User: The target is an HI0074 family nucleotidyltransferase substrate binding protein from unclassified Candidatus Dependentiae, possibly a single domain of it: MEILNERFFSTKKSLARFKESIDRLKNCTQESDRSFFRDSVVQRFEFTYEVFWKFLRAYLDQKRALDVSQIGNPRTTFRAAHLEALLSIQELEDCLKMIEDRNQTSHTYDETFAEELANQTQLYATLIETILSRLTL

The starting minibinder is: QRRSRSEEEFVRDLAEDVAEQFRRQARRLEERGERERAREIRRLIRRALRARSMDELEDLKEEMMDLL

Predicted starting complex, target first:
């Protein structure tokens, strides 16, 4: 059984839940509930980001024969994906920005940053979806 | 190679990310005085670190999300 297919499916499932959380935040009409929906979006972004880049690392290893030592972190993984023509240059730049936002969730979390990130997450969800749609397993 | 071993490695890697994320949230709950919720999240983190499948990890993550 191909492990890559299962990781791809898990990534798509995570992305779907991430997109649902974005829609719930957009449709939130009760201010008292807003911080809950916003925090949900941030948590789902963090998980989807992790599963996505780790899946892409596995894809490059198995489909492009890249050594894991060459793609050991998100930055080298996204750069390798661009060199393998899986990402456009604009998509690479967007993925690198996504790394910065993900790292900030680990170090500092306040309501201002969470609001700014939540506003960016539509772009990140679309970015991940578009990249995944190109992959052949 | 065995499918279950490779899946367990992938799940373990993600579980550590989940643990980091929810430890931060548990600390915020403690700072707000919501000690019971924070304790429940910390129990679920310990279970998540032992998860052996993506389904198990995702179920535990969703339980923790419901407590926030």
């Amino acid at each position: 059984m191909e492990i890559l297919n299962e990781r791809f499916f898990s990534t798509k499932k995570s992305l779907a839940r991430f997109k649902e959380s974005i829609d719930r935040l957009k449709n939130c009409t009760q201010e008292s509930d807003r911080s809950f929906f916003r925090d949900s979006v941030v948590q789902r972004f963090e998980f989807t980001y992790e599963v996505f880049w780790k899946f892409l690392r596995a894809y490059l290893d198995q489909k492009r024969a890249l050594d894991v030592s060459q793609i050991g972190n998100p930055r080298t993984t996204f750069r390798a994906a661009h060199l393998e023509a899986l990402l456009s240059i604009q998509e690479l730049e967007d993925c690198l920005k996504m790394i910065e936002d993900r790292n900030q969730t680990s170090h500092t979390y306040d309501e201002t940053f969470a609001e700014e990130l939540a506003n960016q997450t539509q772009l990140y969800a679309t970015l991940i979806e578009t990249i995944l749609s190109r992959l052949t397993l | 190679q065995r499918r279950s071993r490779s899946e367990e490695e992938f799940v373990r890697d993600l579980a550590e990310d989940v643990a980091e994320q929810f430890r931060r949230q548990a600390r915020r709950l403690e700072e707000r005085g919501e000690r019971e919720r924070a304790r429940e999240i910390r129990r679920l983190i310990r279970r998540a670190l032992r998860a052996r499948s993506m389904d198990e990890l995702e179920d535990l993550k969703e339980e923790m999300m419901d407590l926030l």

Where does it sit?

Expert: Its first and third helices lie on a mostly helical target surface, where F47 and V51 are ringed by polar residues, including R7, K13, R17, Q43, R44, E46, E50 and K54. All structures here are models, and every gain, loss or tie is a computational estimate, not a measurement.

User: Substitutions will always refer to the binder, and each variant is compared with the parent sequence, the best so far. What does R24T+K61H do?

Expert: R24, in helix 1, pairs with target E46 and hydrogen-bonds to the backbone of T105. K61, in helix 3, rests on target F47 near R17 and R44. The variant is far superior by the score and becomes the parent sequence. T24 has no lasting contact, while H61 keeps F47. Removing a positive charge beside two arginines may help, though the substitutions are not separated here.

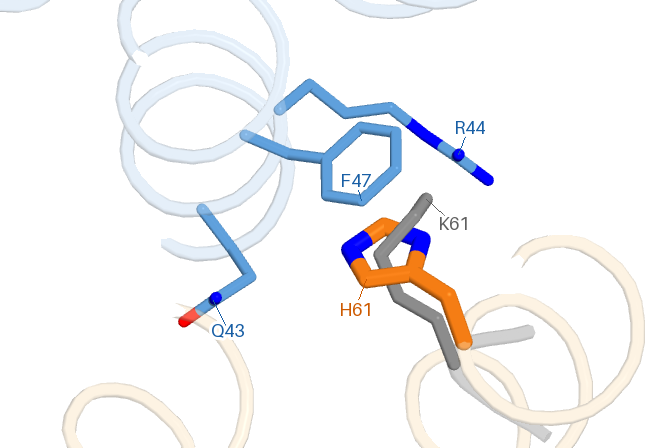
K61H near target Q43, R44 and F47, with the old side chain gray, the new one orange and target residues blue. Each close-up shows one of several predicted models, with close polar atoms joined by dashes; a bond that most other predictions lack is treated as absent in the text.

User: What about F22Y+R28I?

Expert: In helix 1, F22 touches target Q43, and R28 pairs with target D39 and lies against Y109. The calculation strongly disfavors the variant. It cannot be placed reliably, so neither the added hydroxyl nor the lost charge can be singled out.

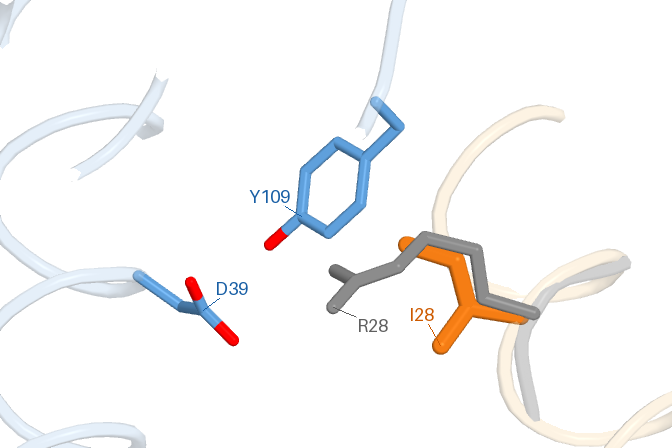
R28I overlaid on the earlier pose, with target D39 and Y109.

User: And R3Y+R28E?

Expert: R3, in the opening loop, contacts target E2 and I3, while R28 has its D39 salt bridge. Predicted binding is weaker. Y3 lies against target R57, V68 and I71 instead, and E28 keeps only Y109. Either the relocated loop or an acid near D39 could be responsible.

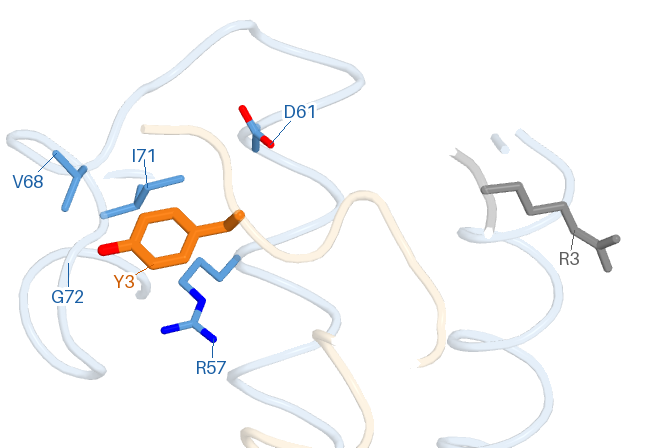
R3Y with target R57, D61, V68, I71 and G72, the old binder overlaid on the new pose.

User: How does E58F fare?

Expert: E58, in helix 3, hydrogen-bonds to target S10 and pairs with K13. The variant is far inferior by the score. F58 lies against target K13, R17 and F47, but binder L14 loses F47 and the opening loop loses its contacts. In this background, the ring apparently fails to repay the lost polar bonds.

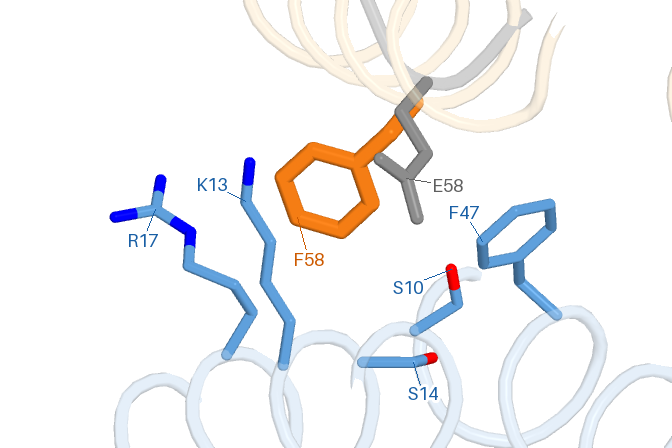
E58F among target S10, K13, S14, R17 and F47.

User: What happens with L14I+E58F+M65L?

Expert: Besides E58 with its polar bonds, this changes L14, which sits on target F47, E50 and V51, and M65, on target S40, Q43 and R44. The calculation favors the variant, making it the parent sequence. I14 keeps the leucine's partners, L65 retains Q43 and R44, and F58 spreads across S10, K13, S14, R17 and F47. Binder M54 and L57 also reach F47, and H61 hydrogen-bonds to R17. Since E58F alone was costly, one or both companions probably help the ring settle.

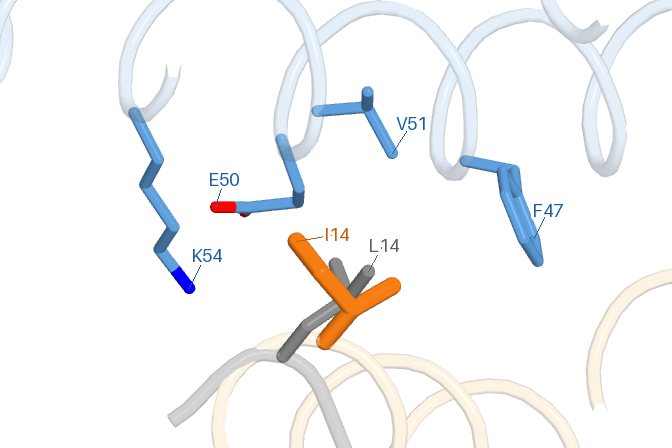
L14I beside target F47, E50, V51 and K54.

User: How about D17N+Q25M+H61S?

Expert: Binder D17 pairs with target K54 near E50, Q25 touches target Q43, and H61 contacts target R17, R44 and F47. Predicted binding is much weaker. N17 hydrogen-bonds to E50 but loses the salt bridge, M25 moves to D39, and S61 only grazes Q43 and F47. The missing charge pair and reduced cover over F47 are both plausible causes.

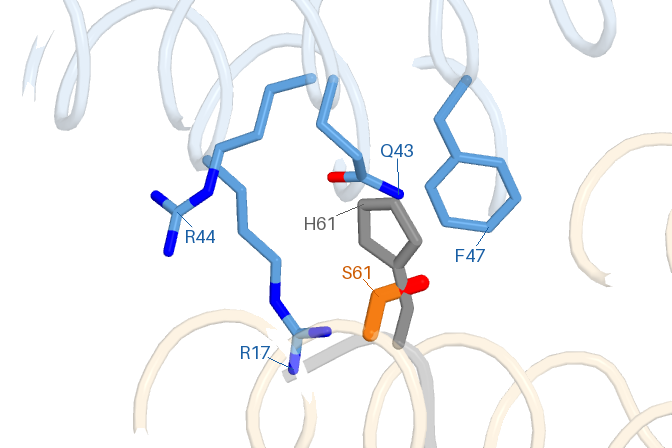
H61S with target R17, Q43, R44 and F47.

User: What does R28L do?

Expert: In this parent sequence, R28 simply leans on target Y109. The score is essentially unchanged, and the substitution is not kept. Leucine makes the same contact, suggesting that the charge matters little here.

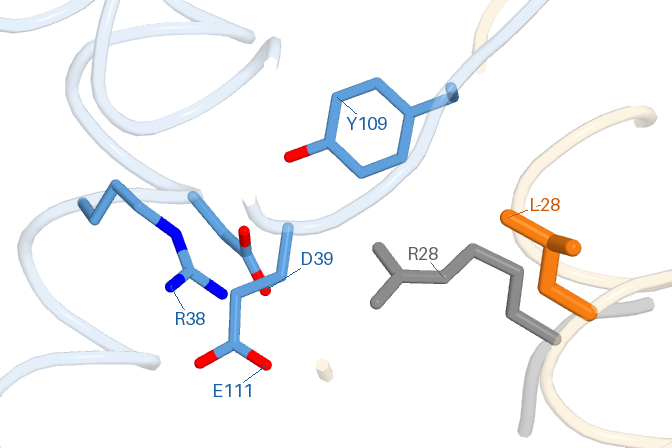
R28L near target R38, D39, Y109 and E111.

User: And R3P+D55T+F58Y?

Expert: R3 touches target E2 and I3 and pairs with E6, D55 pairs with target K13, and F58 covers the patch from S10 to F47. The variant is far inferior by the score, with no dependable placement. It removes charged partners and adds a hydroxyl to the ring, but their shares are unknown.

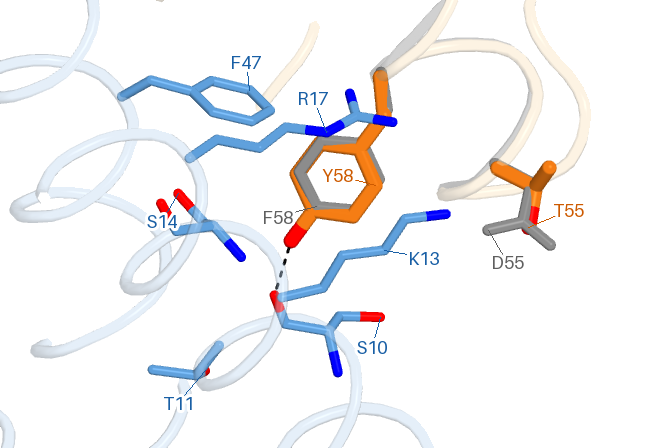
F58Y and D55T with target S10, T11, K13, S14, R17 and F47.

User: What about Q21R+F58R+H61Y?

Expert: Q21, in helix 1, rests on target E46, while F58 and H61 both contact target R17 and F47. The calculation heavily disfavors this variant, and its position is uncertain. Arginine at 58 would face K13 and R17, so repulsion is one possibility.

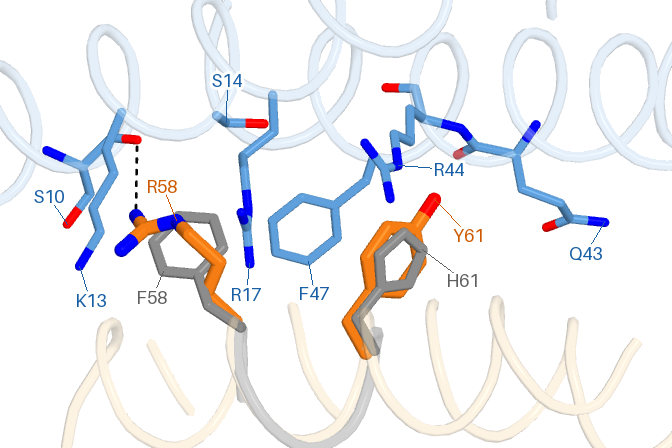
F58R and H61Y with target S10, K13, S14, R17, Q43, R44 and F47.

User: How does R3A+S6E fare?

Expert: R3 pairs with target E6 and touches E2 and I3; S6 touches target I3 and hydrogen-bonds to R7. Predicted binding is about the same, so the parent sequence stays. Both new residues touch I3, and the glutamate's backbone bonds to R7. This end of the binder seems fairly tolerant.

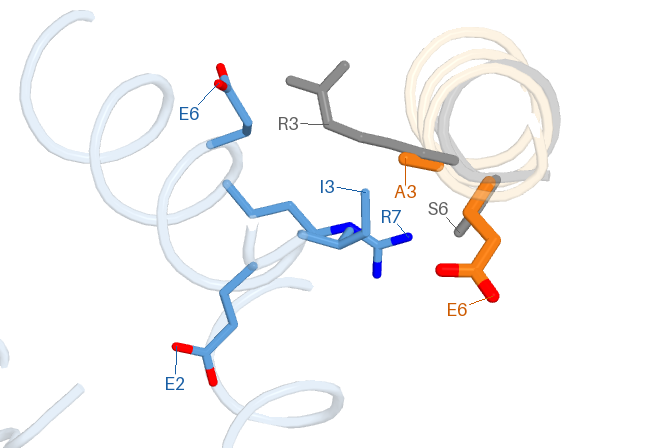
R3A and S6E near target E2, I3, E6 and R7.

User: What does F58Y do by itself?

Expert: F58 contacts target S10, K13, S14, R17 and F47. Predicted binding is much weaker. Y58 loses S10 and F47, perhaps because accommodating the hydroxyl displaces the ring. This substitution could be enough to explain the result for R3P+D55T+F58Y.

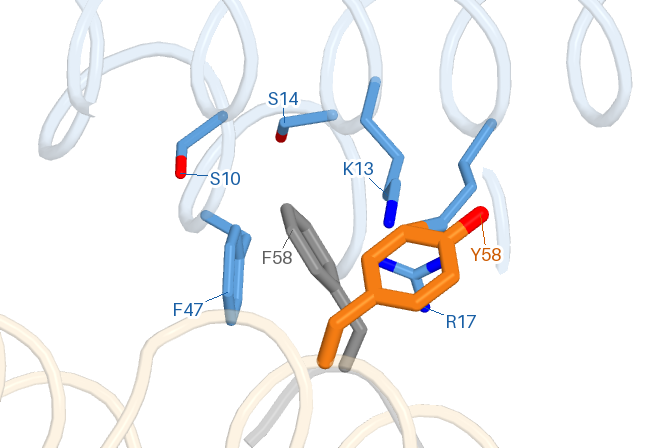
F58Y against target S10, K13, S14, R17 and F47.

User: And F22L+R28W+F58V?

Expert: F22 touches target Q43, R28 touches target Y109, and F58 fills its patch beside F47. The variant is far inferior by the score and has no trustworthy pose. Valine may be too short for that patch, though the other substitutions could contribute.

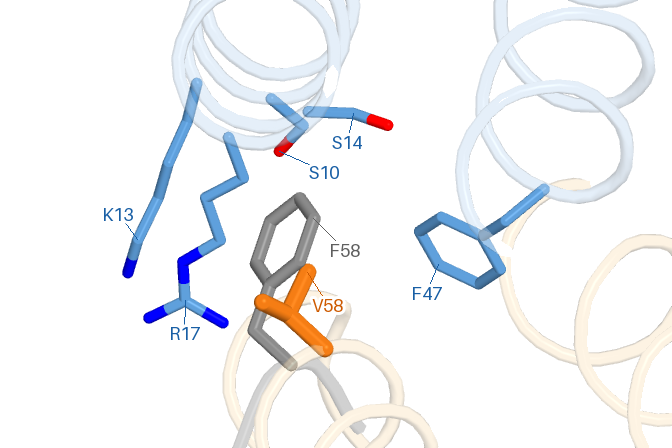
F58V with target S10, K13, S14, R17 and F47.

User: What about E7S+L57F+L68V?

Expert: Binder E7 lies near the like-charged target E6, L57 rests on target F47, and the terminal L68 brushes target Q43. The calculation strongly disfavors the variant, leaving no reliable arrangement to inspect. A larger side chain at 57 might crowd F47, but that is conjecture.

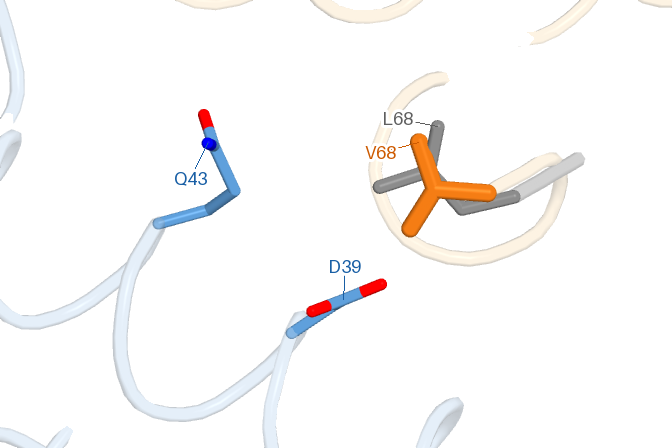
L68V overlaid on the earlier pose, near target D39 and Q43.

User: How does F58L fare?

Expert: It replaces the ring spanning target S10, K13, S14, R17 and F47. Predicted binding is weaker, though the drop is smaller than with tyrosine. L58 keeps all but S10, and its backbone bonds to R17, which now pairs with binder D59 and loses binder H61. Leucine probably preserves the nonpolar contact with F47 while filling the space less well.

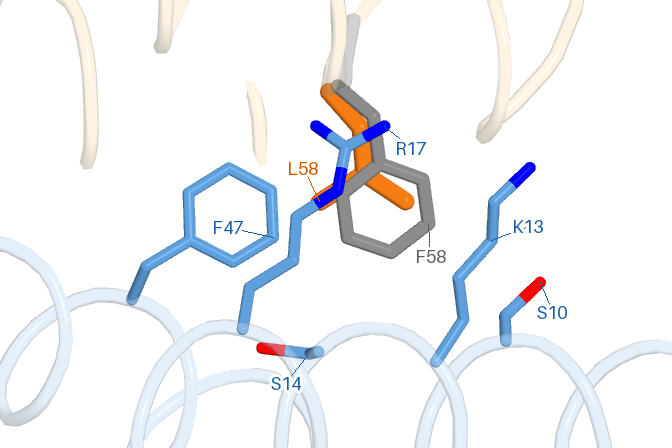
F58L among target S10, K13, S14, R17 and F47.

User: And D17E+L57Y?

Expert: Binder D17 pairs with target K54 close to E50, and L57 touches target F47. By the score, the variant is far inferior, and the model cannot settle on a placement. Both variants with an aromatic residue at 57 fare badly, hinting at crowding, but neither isolates it.

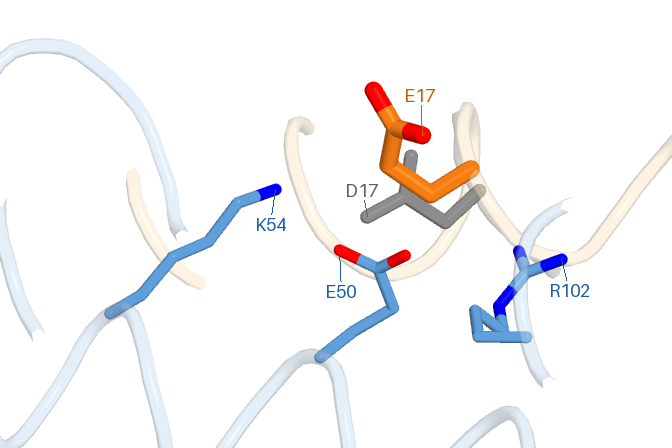
D17E with target E50, K54 and R102.

User: What does T24R do?

Expert: T24 has no persistent target contact, and this restores the starting residue. The calculation favors the variant, which becomes the parent sequence. R24 pairs with target E46 and lies on S106, apparently outweighing the nearby positive R102. Binder Q21 gains hydrogen bonds to Q43, although binder F22 loses Q43, L57 loses F47 and H61 loses R17. This suggests that K61H drove the gain in R24T+K61H, though the background has since changed.

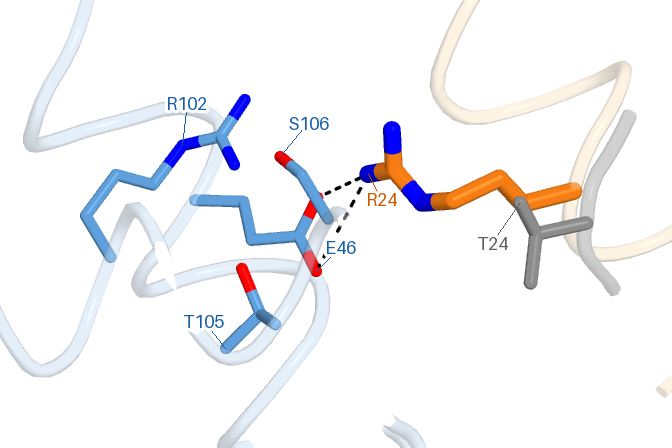
T24R with target E46, R102, T105 and S106.

User: How about M64Q?

Expert: M64, late in helix 3, lies against target Q43. Predicted binding is much weaker. Q64 only skims Q43 and R44, while binder Q21 shifts a hydrogen bond from Q43 to E46 and binder R24 leaves S106. Methionine's nonpolar chain probably supports this region better than an amide does.

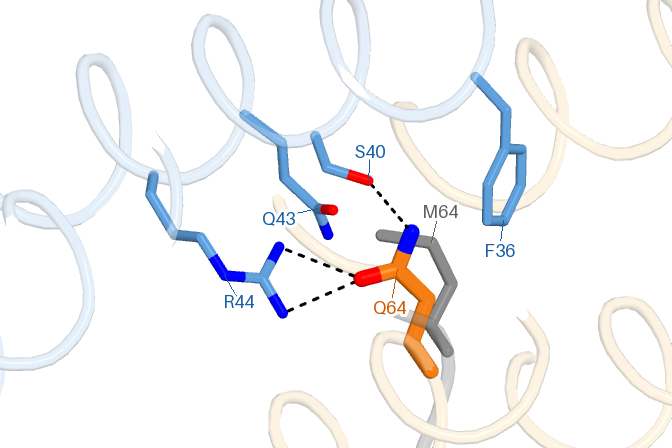
M64Q with target F36, S40, Q43 and R44, the old binder overlaid on the new pose.

User: And S53T?

Expert: S53, in the loop before helix 3, makes no sustained target contact. The calculation is indifferent, and the parent sequence stays. T53 also stays clear of the target, and a new hydrogen bond from the backbone of binder F58 to target R17 brings no evident benefit.

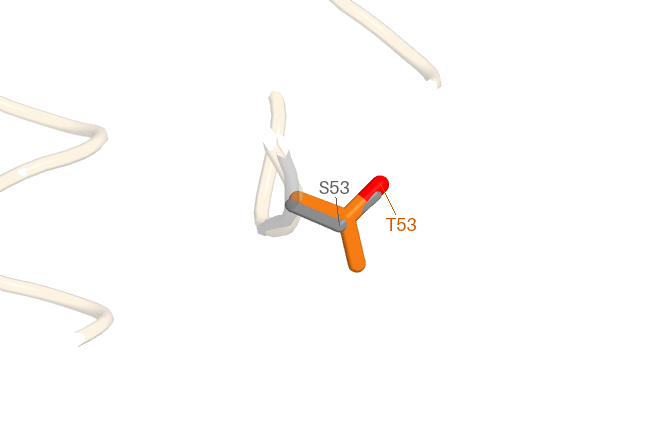
S53T, with no target residue near enough to draw.

User: Which design is best overall?

Expert: It carries L14I+E58F+K61H+M65L, has a confidently modelled interface and is far superior to the start by the score: QRRSRSEEEFVRDIAEDVAEQFRRQARRLEERGERERAREIRRLIRRALRARSMDELFDLHEEMLDLL

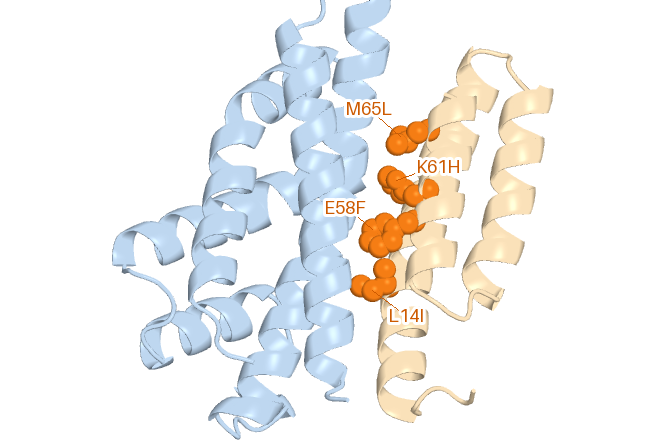
The final complex, with the target pale blue, the binder pale orange and side chains that differ from the start as orange spheres.

User: What does this target want from a binder?

Expert: The predictions favor close cover of target F47, supplied by binder I14, V18, M54, F58 and H61. At 58, phenylalanine beats leucine and tyrosine, but its advantage over glutamate appears only alongside L14I+M65L. At 61, beside target R17 and R44, histidine appears preferable to lysine. Target Q43 is served by nonpolar M64 and L65 and by the amide of Q21.

Around that core, the favored design matches charges: binder R24 with target E46, D13 and D17 with target K54, D55 with target K13, and E62 with target R17 and R44. Of these, only R24 is tested alone. Positions 3, 6, 28 and 53 tolerate some changes without gain.

The predictions argue against tyrosine at 58, glutamine at 64 and threonine at 24. More tentatively, since the evidence comes from combined substitutions, they discourage arginine or valine at 58, serine at 61 and aromatic residues at 57.